# Fitting a minibinder to a plasmid stabilization protein

A glutamate stands out at one end of this binding site, where a histidine, an arginine and a lysine of the starting binder converge on it. The target is a plasmid stabilization system protein from Flavobacteriales, and its partner is an 85-residue minibinder. Binding has not been measured, and all structures and outcomes here are computed predictions.

Target sequence: MRYNLVILDQAQEEINQAYKYYLEISFSVMKSFDDQLEKAYQSLETNPFFQFRYKRLRALPFKSFPYMIFFDINEEEKVVYIYSVFNTNQSPEKYPDR

Starting binder: DPVLDLDTVKILIYKAKKAINVLSIIIEHLERKIRELKNSGDAGSGKAKKAIKELEKGLKKAKKGKKEAKATLKILKEIEEALKQ

Structure prediction before any mutation:
Amino acid sequence: MRYNLVILDQAQEEINQAYKYYLEISFSVMKSFDDQLEKAYQSLETNPFFQFRYKRLRALPFKSFPYMIFFDINEEEKVVYIYSVFNTNQSPEKYPDR
Amino acid sequence: DPVLDLDTVKILIYKAKKAINVLSIIIEHLERKIRELKNSGDAGSGKAKKAIKELEKGLKKAKKGKKEAKATLKILKEIEEALKQ
């Protein structure tokens, strides 16, 4: 691991809402969402330099779910700050404003 | 090699905290589903009784897992504190 992750409160709340939403479908779907979230975390810990950007933030899309991880990198601290795990079916004006 | 370092302990603390959070969400979900079935118009049916029994089995597992994760987290926080000194 090269980077530590800091999951900000807004992102954790969005993750919990996604857990609740997918759990209403089935445990299996919730687990699949969580597996992809954990794989995304592993990618950010090892190589967070993705090209897709939204304003100042970088973005990593989920493969099978309509979500994106919006994050920023503090190279001095070796920390990736995860600002949002955002449902991309929402209006663009609700995207994070960093 | 049984030596725990601070970085490994921090990862284990993360996993324990996540397990507690996810299991809490699952427990609340299962409790709500059981109440809905018990309050439904077909609560006495064989199908409803079987569904309730399966949900109660899952609920027991989730509660046990949460209790174990909490106990593990307590131990890990003590180890983390010792390693910082």
């Amino acid at each position: 691991m090269r980077y530590n992750l800091v999951i900000l409160d807004q992102a954790q709340e969005e993750i919990n809402q996604a857990y609740k939403y997918y759990l209403e479908i089935s445990f299996s779907v919730m687990k699949s969402f969580d597996d992809q979230l954990e794989k995304a975390y592993q990618s950010l810990e090892t190589n967070p330099f993705f090209q897709f950007r939204y304003k100042r933030l970088r973005a990593l899309p989920f493969k099978s779910f309509p979500y994106m991880i919006f994050f920023d990198i503090n190279e001095e601290e070796k920390v990736v700050y995860i600002y949002s795990v955002f449902n991309t079916n929402q209006s663009p004006e609700k995207y994070p404003d960093r | 090699d049984p030596v725990l370092d601070l970085d490994t302990v921090k990862i284990l603390i993360y996993k324990a905290k996540k397990a507690i959070n996810v299991l809490s969400i699952i427990i609340e979900h299962l409790e709500r589903k059981i109440r809905e079935l018990k309050n439904s118009g077909d609560a006495g049916s064989g199908k409803a009784k079987k569904a309730i029994k399966e949900l109660e089995k899952g609920l027991k597992k989730a509660k046990k897992g949460k209790k174990e994760a909490k106990a593990t987290l307590k131990i890990l926080k003590e180890i983390e504190e010792a390693l910082k000194q």

That glutamate is target E24, which accepts a hydrogen bond from binder H29 and forms salt bridges with binder R32 and K33. Earlier along the binder's first helix, V22, I25 and I26 cover a largely nonpolar patch around target Y19, F27 and M30. Earlier still, binder Y14 and K18 face an acidic area formed by target D34 and E38.

Each trial mutates the binder and is compared with the reference, the best design so far, which is initially the starting binder.

## Trial 1: Position 14

Changing Y to K at position 14 is expected to hurt badly. The tyrosine donates a hydrogen bond to target E38, and lysine might seem a natural partner for that acid, yet the variant cannot be placed reliably on the target. Perhaps a charge sits poorly beside the target's nonpolar L5 and I7.

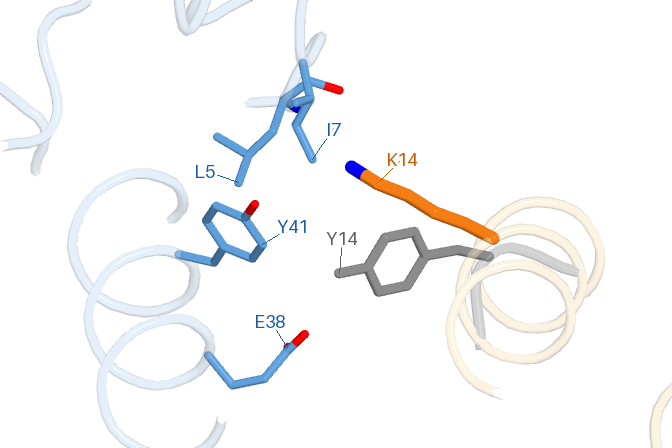
Y to K at position 14, overlaid on the reference pose, with the old side chain gray, the new one orange and target L5, I7, E38 and Y41 blue. Dashes in these pictures mark polar contacts in a single prediction; the discussion ignores those that don't recur across predictions.

## Trial 2: Position 18

The mutation K to N at position 18 is expected to hurt severely. Lysine forms salt bridges with target D34 and E38, whereas the variant has no dependable pose. Asparagine is probably too short, and lacks the charge, to serve those acids.

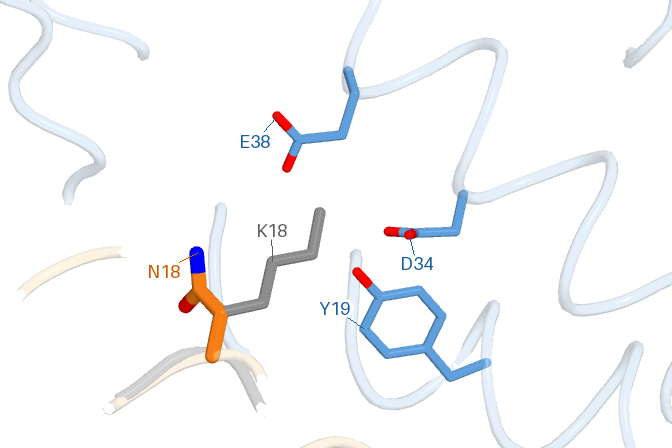
K to N at position 18, overlaid on the reference pose near target Y19, D34 and E38.

## Trial 3: Positions 25 and 32

Together, I to M at position 25 and R to S at position 32 are expected to hurt greatly. In the reference, the isoleucine rests against target N16, Y19 and K20, and the arginine pairs with target E24. The variant's placement is uncertain, and altered packing, lost charge or both could be responsible.

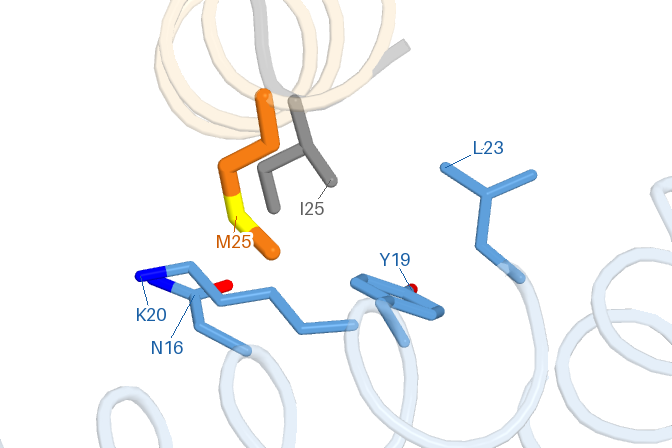
I to M at position 25, overlaid on the reference pose near target N16, Y19, K20 and L23.

## Trial 4: Position 25

On its own, I to Q at position 25 is expected to hurt a great deal. No convincing complex emerges. Isoleucine offers a compact, branched hydrocarbon to target Y19 and its neighbours, and a flexible side chain ending in a polar amide is likely a poor substitute.

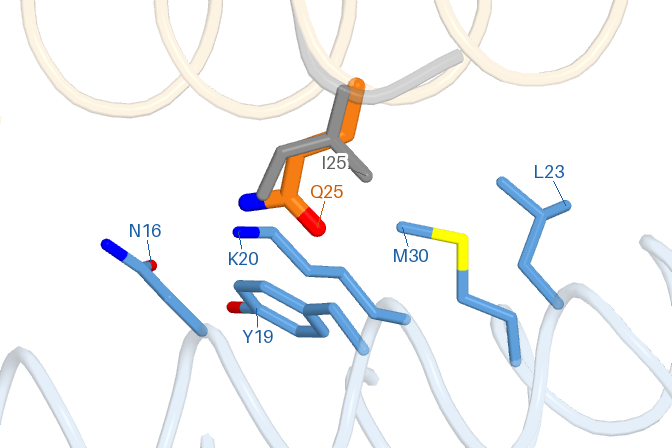
I to Q at position 25, overlaid on the reference pose near target N16, Y19, K20 and M30.

## Trial 5: Positions 21 and 26

This trial combines N to K at position 21 with I to V at position 26, and is expected to hurt badly. The asparagine hydrogen-bonds to target N16, while the isoleucine lies against target F27 and M30. Lysine may disrupt that bond and the smaller valine may leave a gap, but without a reliable pose neither idea can be checked.

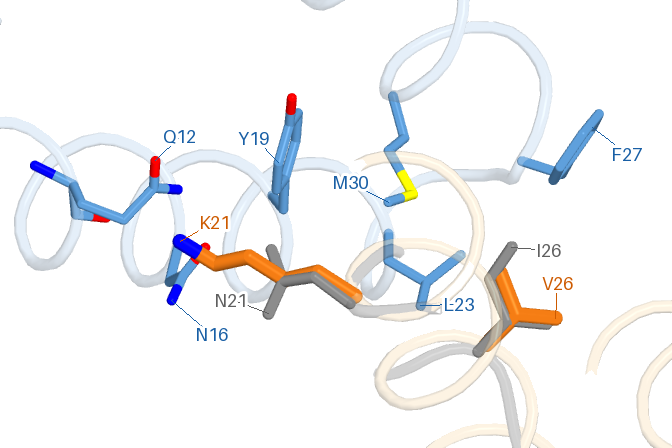
N to K at position 21 and I to V at position 26, overlaid on the reference pose near target N16, F27 and M30.

## Trial 6: Positions 25 and 32

Pairing I to L at position 25 with R to V at position 32 is expected to hurt severely. The variant finds no clear position on the target. Leucine keeps a nonpolar group for target Y19 but branches differently, and valine cannot form a salt bridge with target E24, so either mutation could contribute.

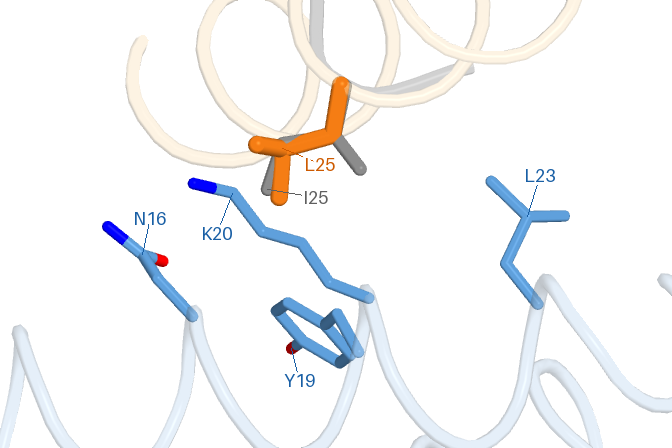
I to L at position 25, with target N16, Y19, K20 and L23.

## Trial 7: Positions 18 and 29

The mutations K to R at position 18 and H to T at position 29 are expected to hurt greatly. Arginine preserves the charge facing target D34 and E38 but changes its shape. Threonine may be too short to replace histidine against target L23 and E24. The new pose is too doubtful to distinguish these explanations.

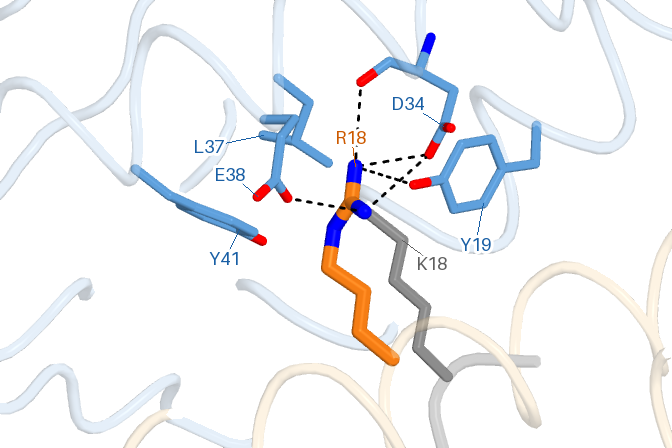
K to R at position 18, with target D34, L37, E38 and Y41.

## Trial 8: Positions 21 and 32

Changing N to L at position 21 and R to F at position 32 is expected to hurt badly. Leucine still touches target N16 but cannot make asparagine's hydrogen bond, and binder I25 loses its own contact with that residue. Phenylalanine gives up the salt bridge to target E24 and finds no lasting partner. Extra nonpolar surface apparently does not repay these losses.

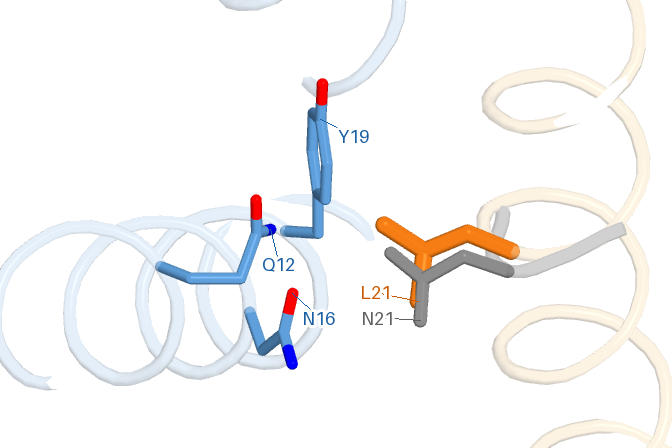
N to L at position 21, with target Q12, N16 and Y19.

## Trial 9: Positions 14 and 29

Taken together, Y to N at position 14 and H to W at position 29 are expected neither to help nor to hurt appreciably, so the reference stays. Position 14 trades its hydrogen bond to target E38 for one to the backbone of target L5. Tryptophan, which like histidine has a ring NH, keeps the contact with target L23 and the hydrogen bond to target E24.

Elsewhere, binder K10 and I11 reach target N4 and E45 respectively, and binder K15 gains a salt bridge to target E38. New contacts alone evidently do not guarantee a better design.

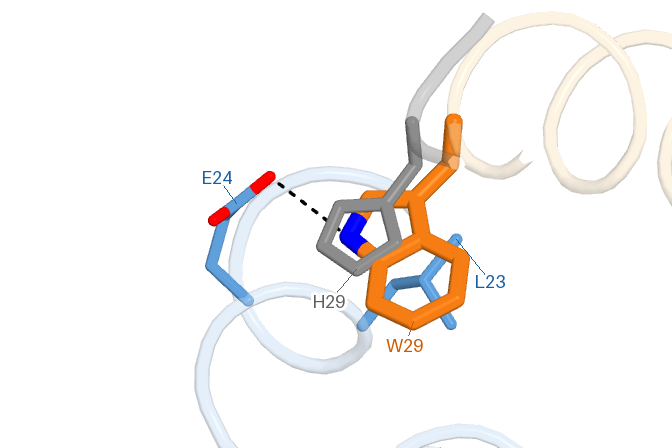
H to W at position 29, with target L23 and E24.

## Trial 10: Positions 18 and 22

Combining K to N at position 18 with V to W at position 22 is expected to hurt severely. The complex cannot be modelled with confidence. Tryptophan may crowd target Y19, where valine fits, but the asparagine facing target D34 and E38 is already damaging alone, so tryptophan's effect is unknown.

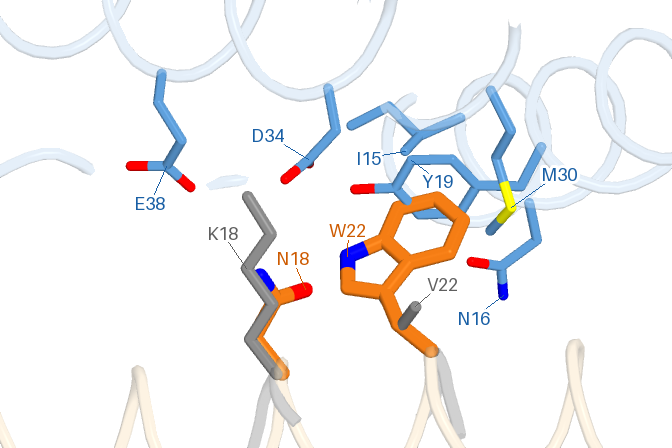
K to N at position 18 and V to W at position 22, overlaid on the reference pose near target Y19, M30, D34 and E38.

## Trial 11: Positions 18 and 57

Here K to R at position 18 comes with K to A at position 57, and the pair is expected to hurt. Arginine keeps the salt bridges to target D34 and E38 and also leans on target Y41. Position 57, in the binder's second helix, has no persistent target contact before or after.

Binder Y14 exchanges its hydrogen bond to target E38 for packing against target I7 and Y41, binder I11 reaches target R2, and binder I25 loses target K20. The bulkier arginine may shift the helix, though these mixed changes do not clearly explain the result.

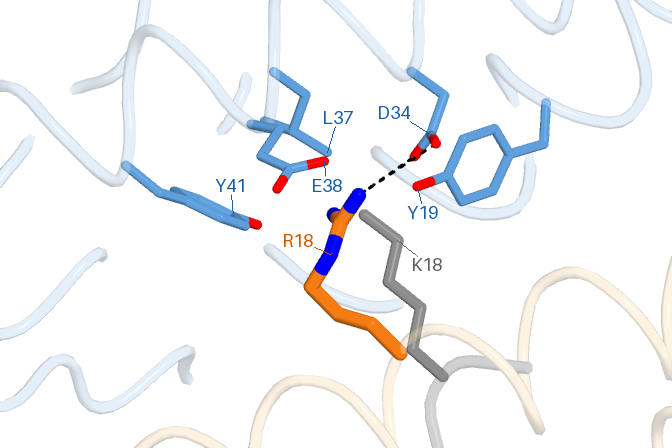
K to R at position 18, with target Y19, D34, E38 and Y41.

## Trial 12: Position 32

Little difference is expected from R to K at position 32, and the reference is kept. Arginine's salt bridge to target E24 dwindles to a glancing contact. That bridge therefore seems dispensable, at least while a positive charge remains nearby.

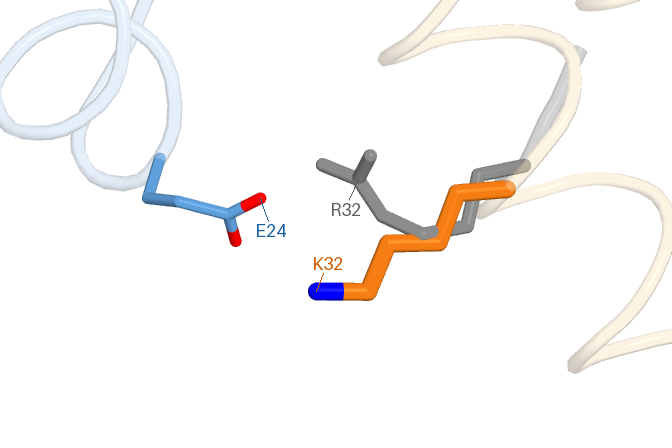
R to K at position 32, with target E24.

## Trial 13: Positions 18 and 25

The pair K to N at position 18 and I to S at position 25 is expected to hurt greatly. It removes both the charge that meets target D34 and E38 and the hydrocarbon that covers target Y19. No trustworthy pose results, in keeping with trials 2 and 4.

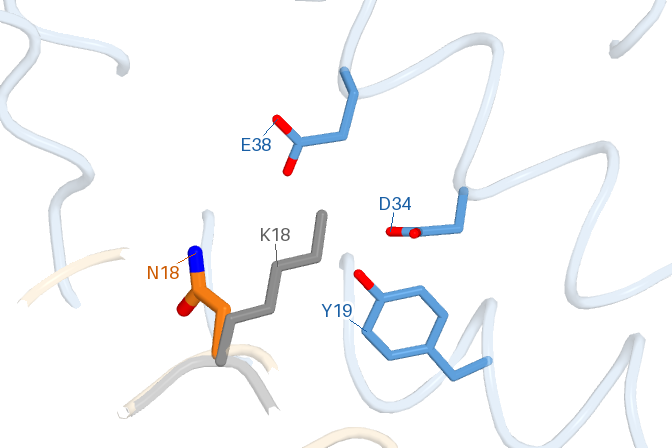
K to N at position 18, overlaid on the reference pose beside target Y19, D34 and E38.

## Trial 14: Positions 21 and 25

Mutating N to A at position 21 and I to M at position 25 is expected to hurt badly. The variant's placement is unresolved. Alanine's side chain cannot hydrogen-bond to target N16, and methionine may fit target Y19 less snugly than isoleucine does, but their effects cannot be separated.

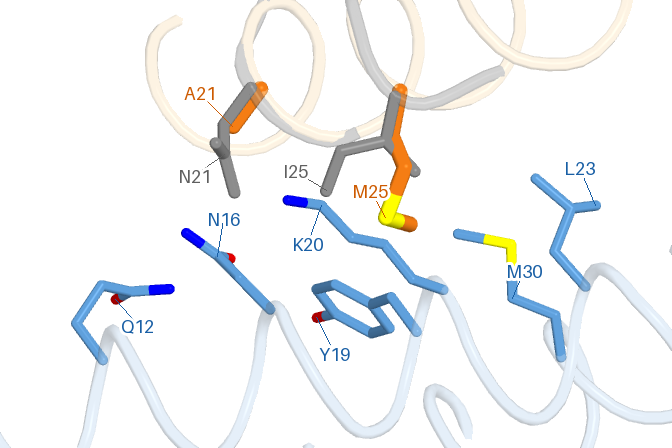
N to A at position 21 and I to M at position 25, overlaid on the reference pose near target Q12, N16, Y19 and K20.

## Trial 15: Positions 14 and 58

Together, Y to L at position 14 and G to L at position 58 are expected to help, and both enter the new reference. Position 14 gives up its hydrogen bond to target E38 and settles against target L5, a natural nonpolar match. Binder K10 now meets target N4, and binder I11 meets target R2 and E45.

Position 58 makes no consistent target contact in either form, though replacing glycine may steady the binder's second helix. Neither mutation can be credited alone.

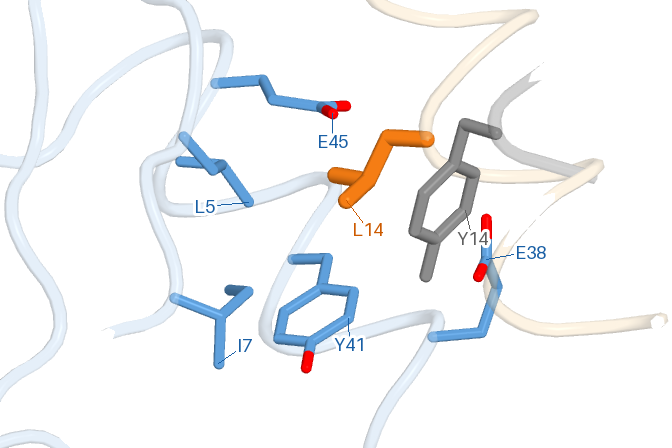
Y to L at position 14, with target L5, I7, E38, Y41 and E45.

## Trial 16: Positions 18 and 33

Against the new reference, K to R at position 18 with K to Q at position 33 is expected to hurt severely. Arginine keeps lysine's salt bridge to target E38 and its contact with target Y41, but loses target D34. Glutamine drops the salt bridge to target E24. Binder K15 also loses its bridge to target E38, and binder I25 parts from target K20, suggesting a disturbance along much of the helix.

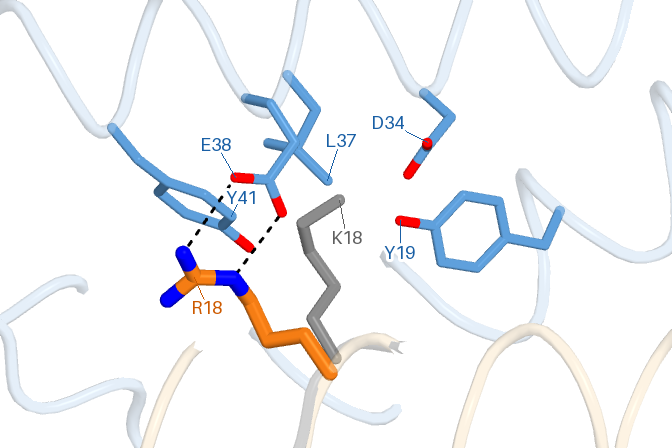
K to R at position 18, beside target D34, L37, E38 and Y41.

## Trial 17: Position 7

Changing D to S at position 7 is expected to help, and the mutation is carried forward. Aspartate hydrogen-bonds to target N4, and with serine the link becomes a backbone hydrogen bond. A small neutral residue may sit more comfortably beside this target strand, although the contacts alone do not establish why.

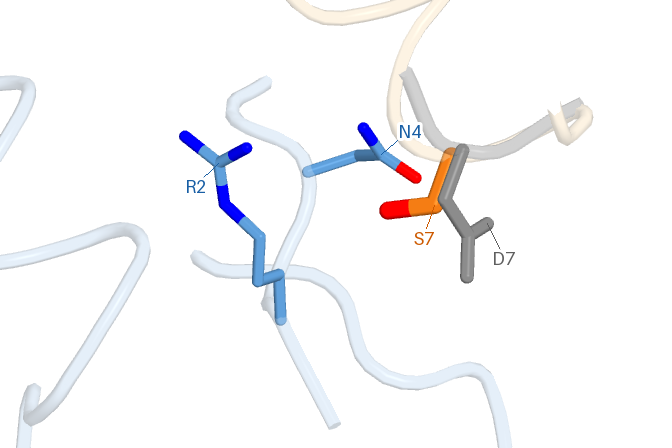
D to S at position 7, with target R2 and N4.

## The resulting design

The best design carries D to S at position 7, Y to L at position 14 and G to L at position 58. It is predicted to be far better than the starting binder, and its interface is modelled with confidence.

Final sequence: DPVLDLSTVKILILKAKKAINVLSIIIEHLERKIRELKNSGDAGSGKAKKAIKELEKLLKKAKKGKKEAKATLKILKEIEEALKQ

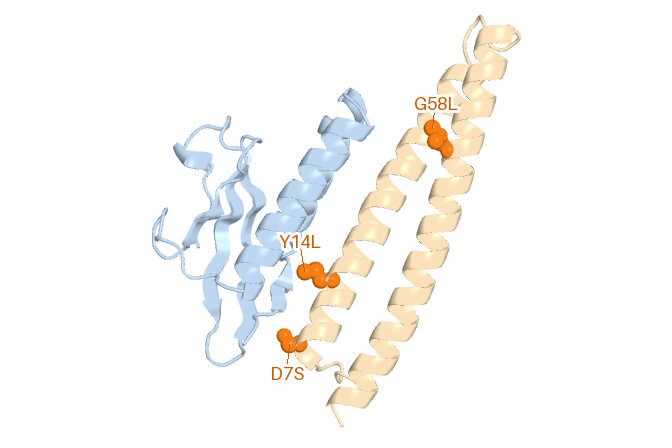
The whole final complex, with the target pale blue, the binder pale orange and side chains that differ from the start as orange spheres.

## What this target wants

The predictions favor a helix with a nonpolar centre flanked by positive charges. In the centre, binder V22, I25 and I26 cover target Y19, F27 and M30, while binder N21 hydrogen-bonds to target N16. Isoleucine is the safest choice at position 25, where every variant fares much worse, though only glutamine is tested alone. The case for keeping positions 21, 22 and 26 rests on paired mutations.

On one flank, lysine at position 18 is favored for bridging target D34 and E38, supported by binder K15. On the other, target L23 and E24 appear to suit a hydrogen-bonding ring at position 29, with lysine at 33 and either arginine or lysine at 32. Beside target N4 and L5, the predictions favor a small neutral serine at position 7 and a nonpolar leucine at 14, the latter tested only alongside leucine at 58.

The predictions argue against lysine at position 14, asparagine at 18 and polar residues at 25. They also discourage arginine at 18 and removal of the positive charges facing target E24, although those changes are seen only in combination with others.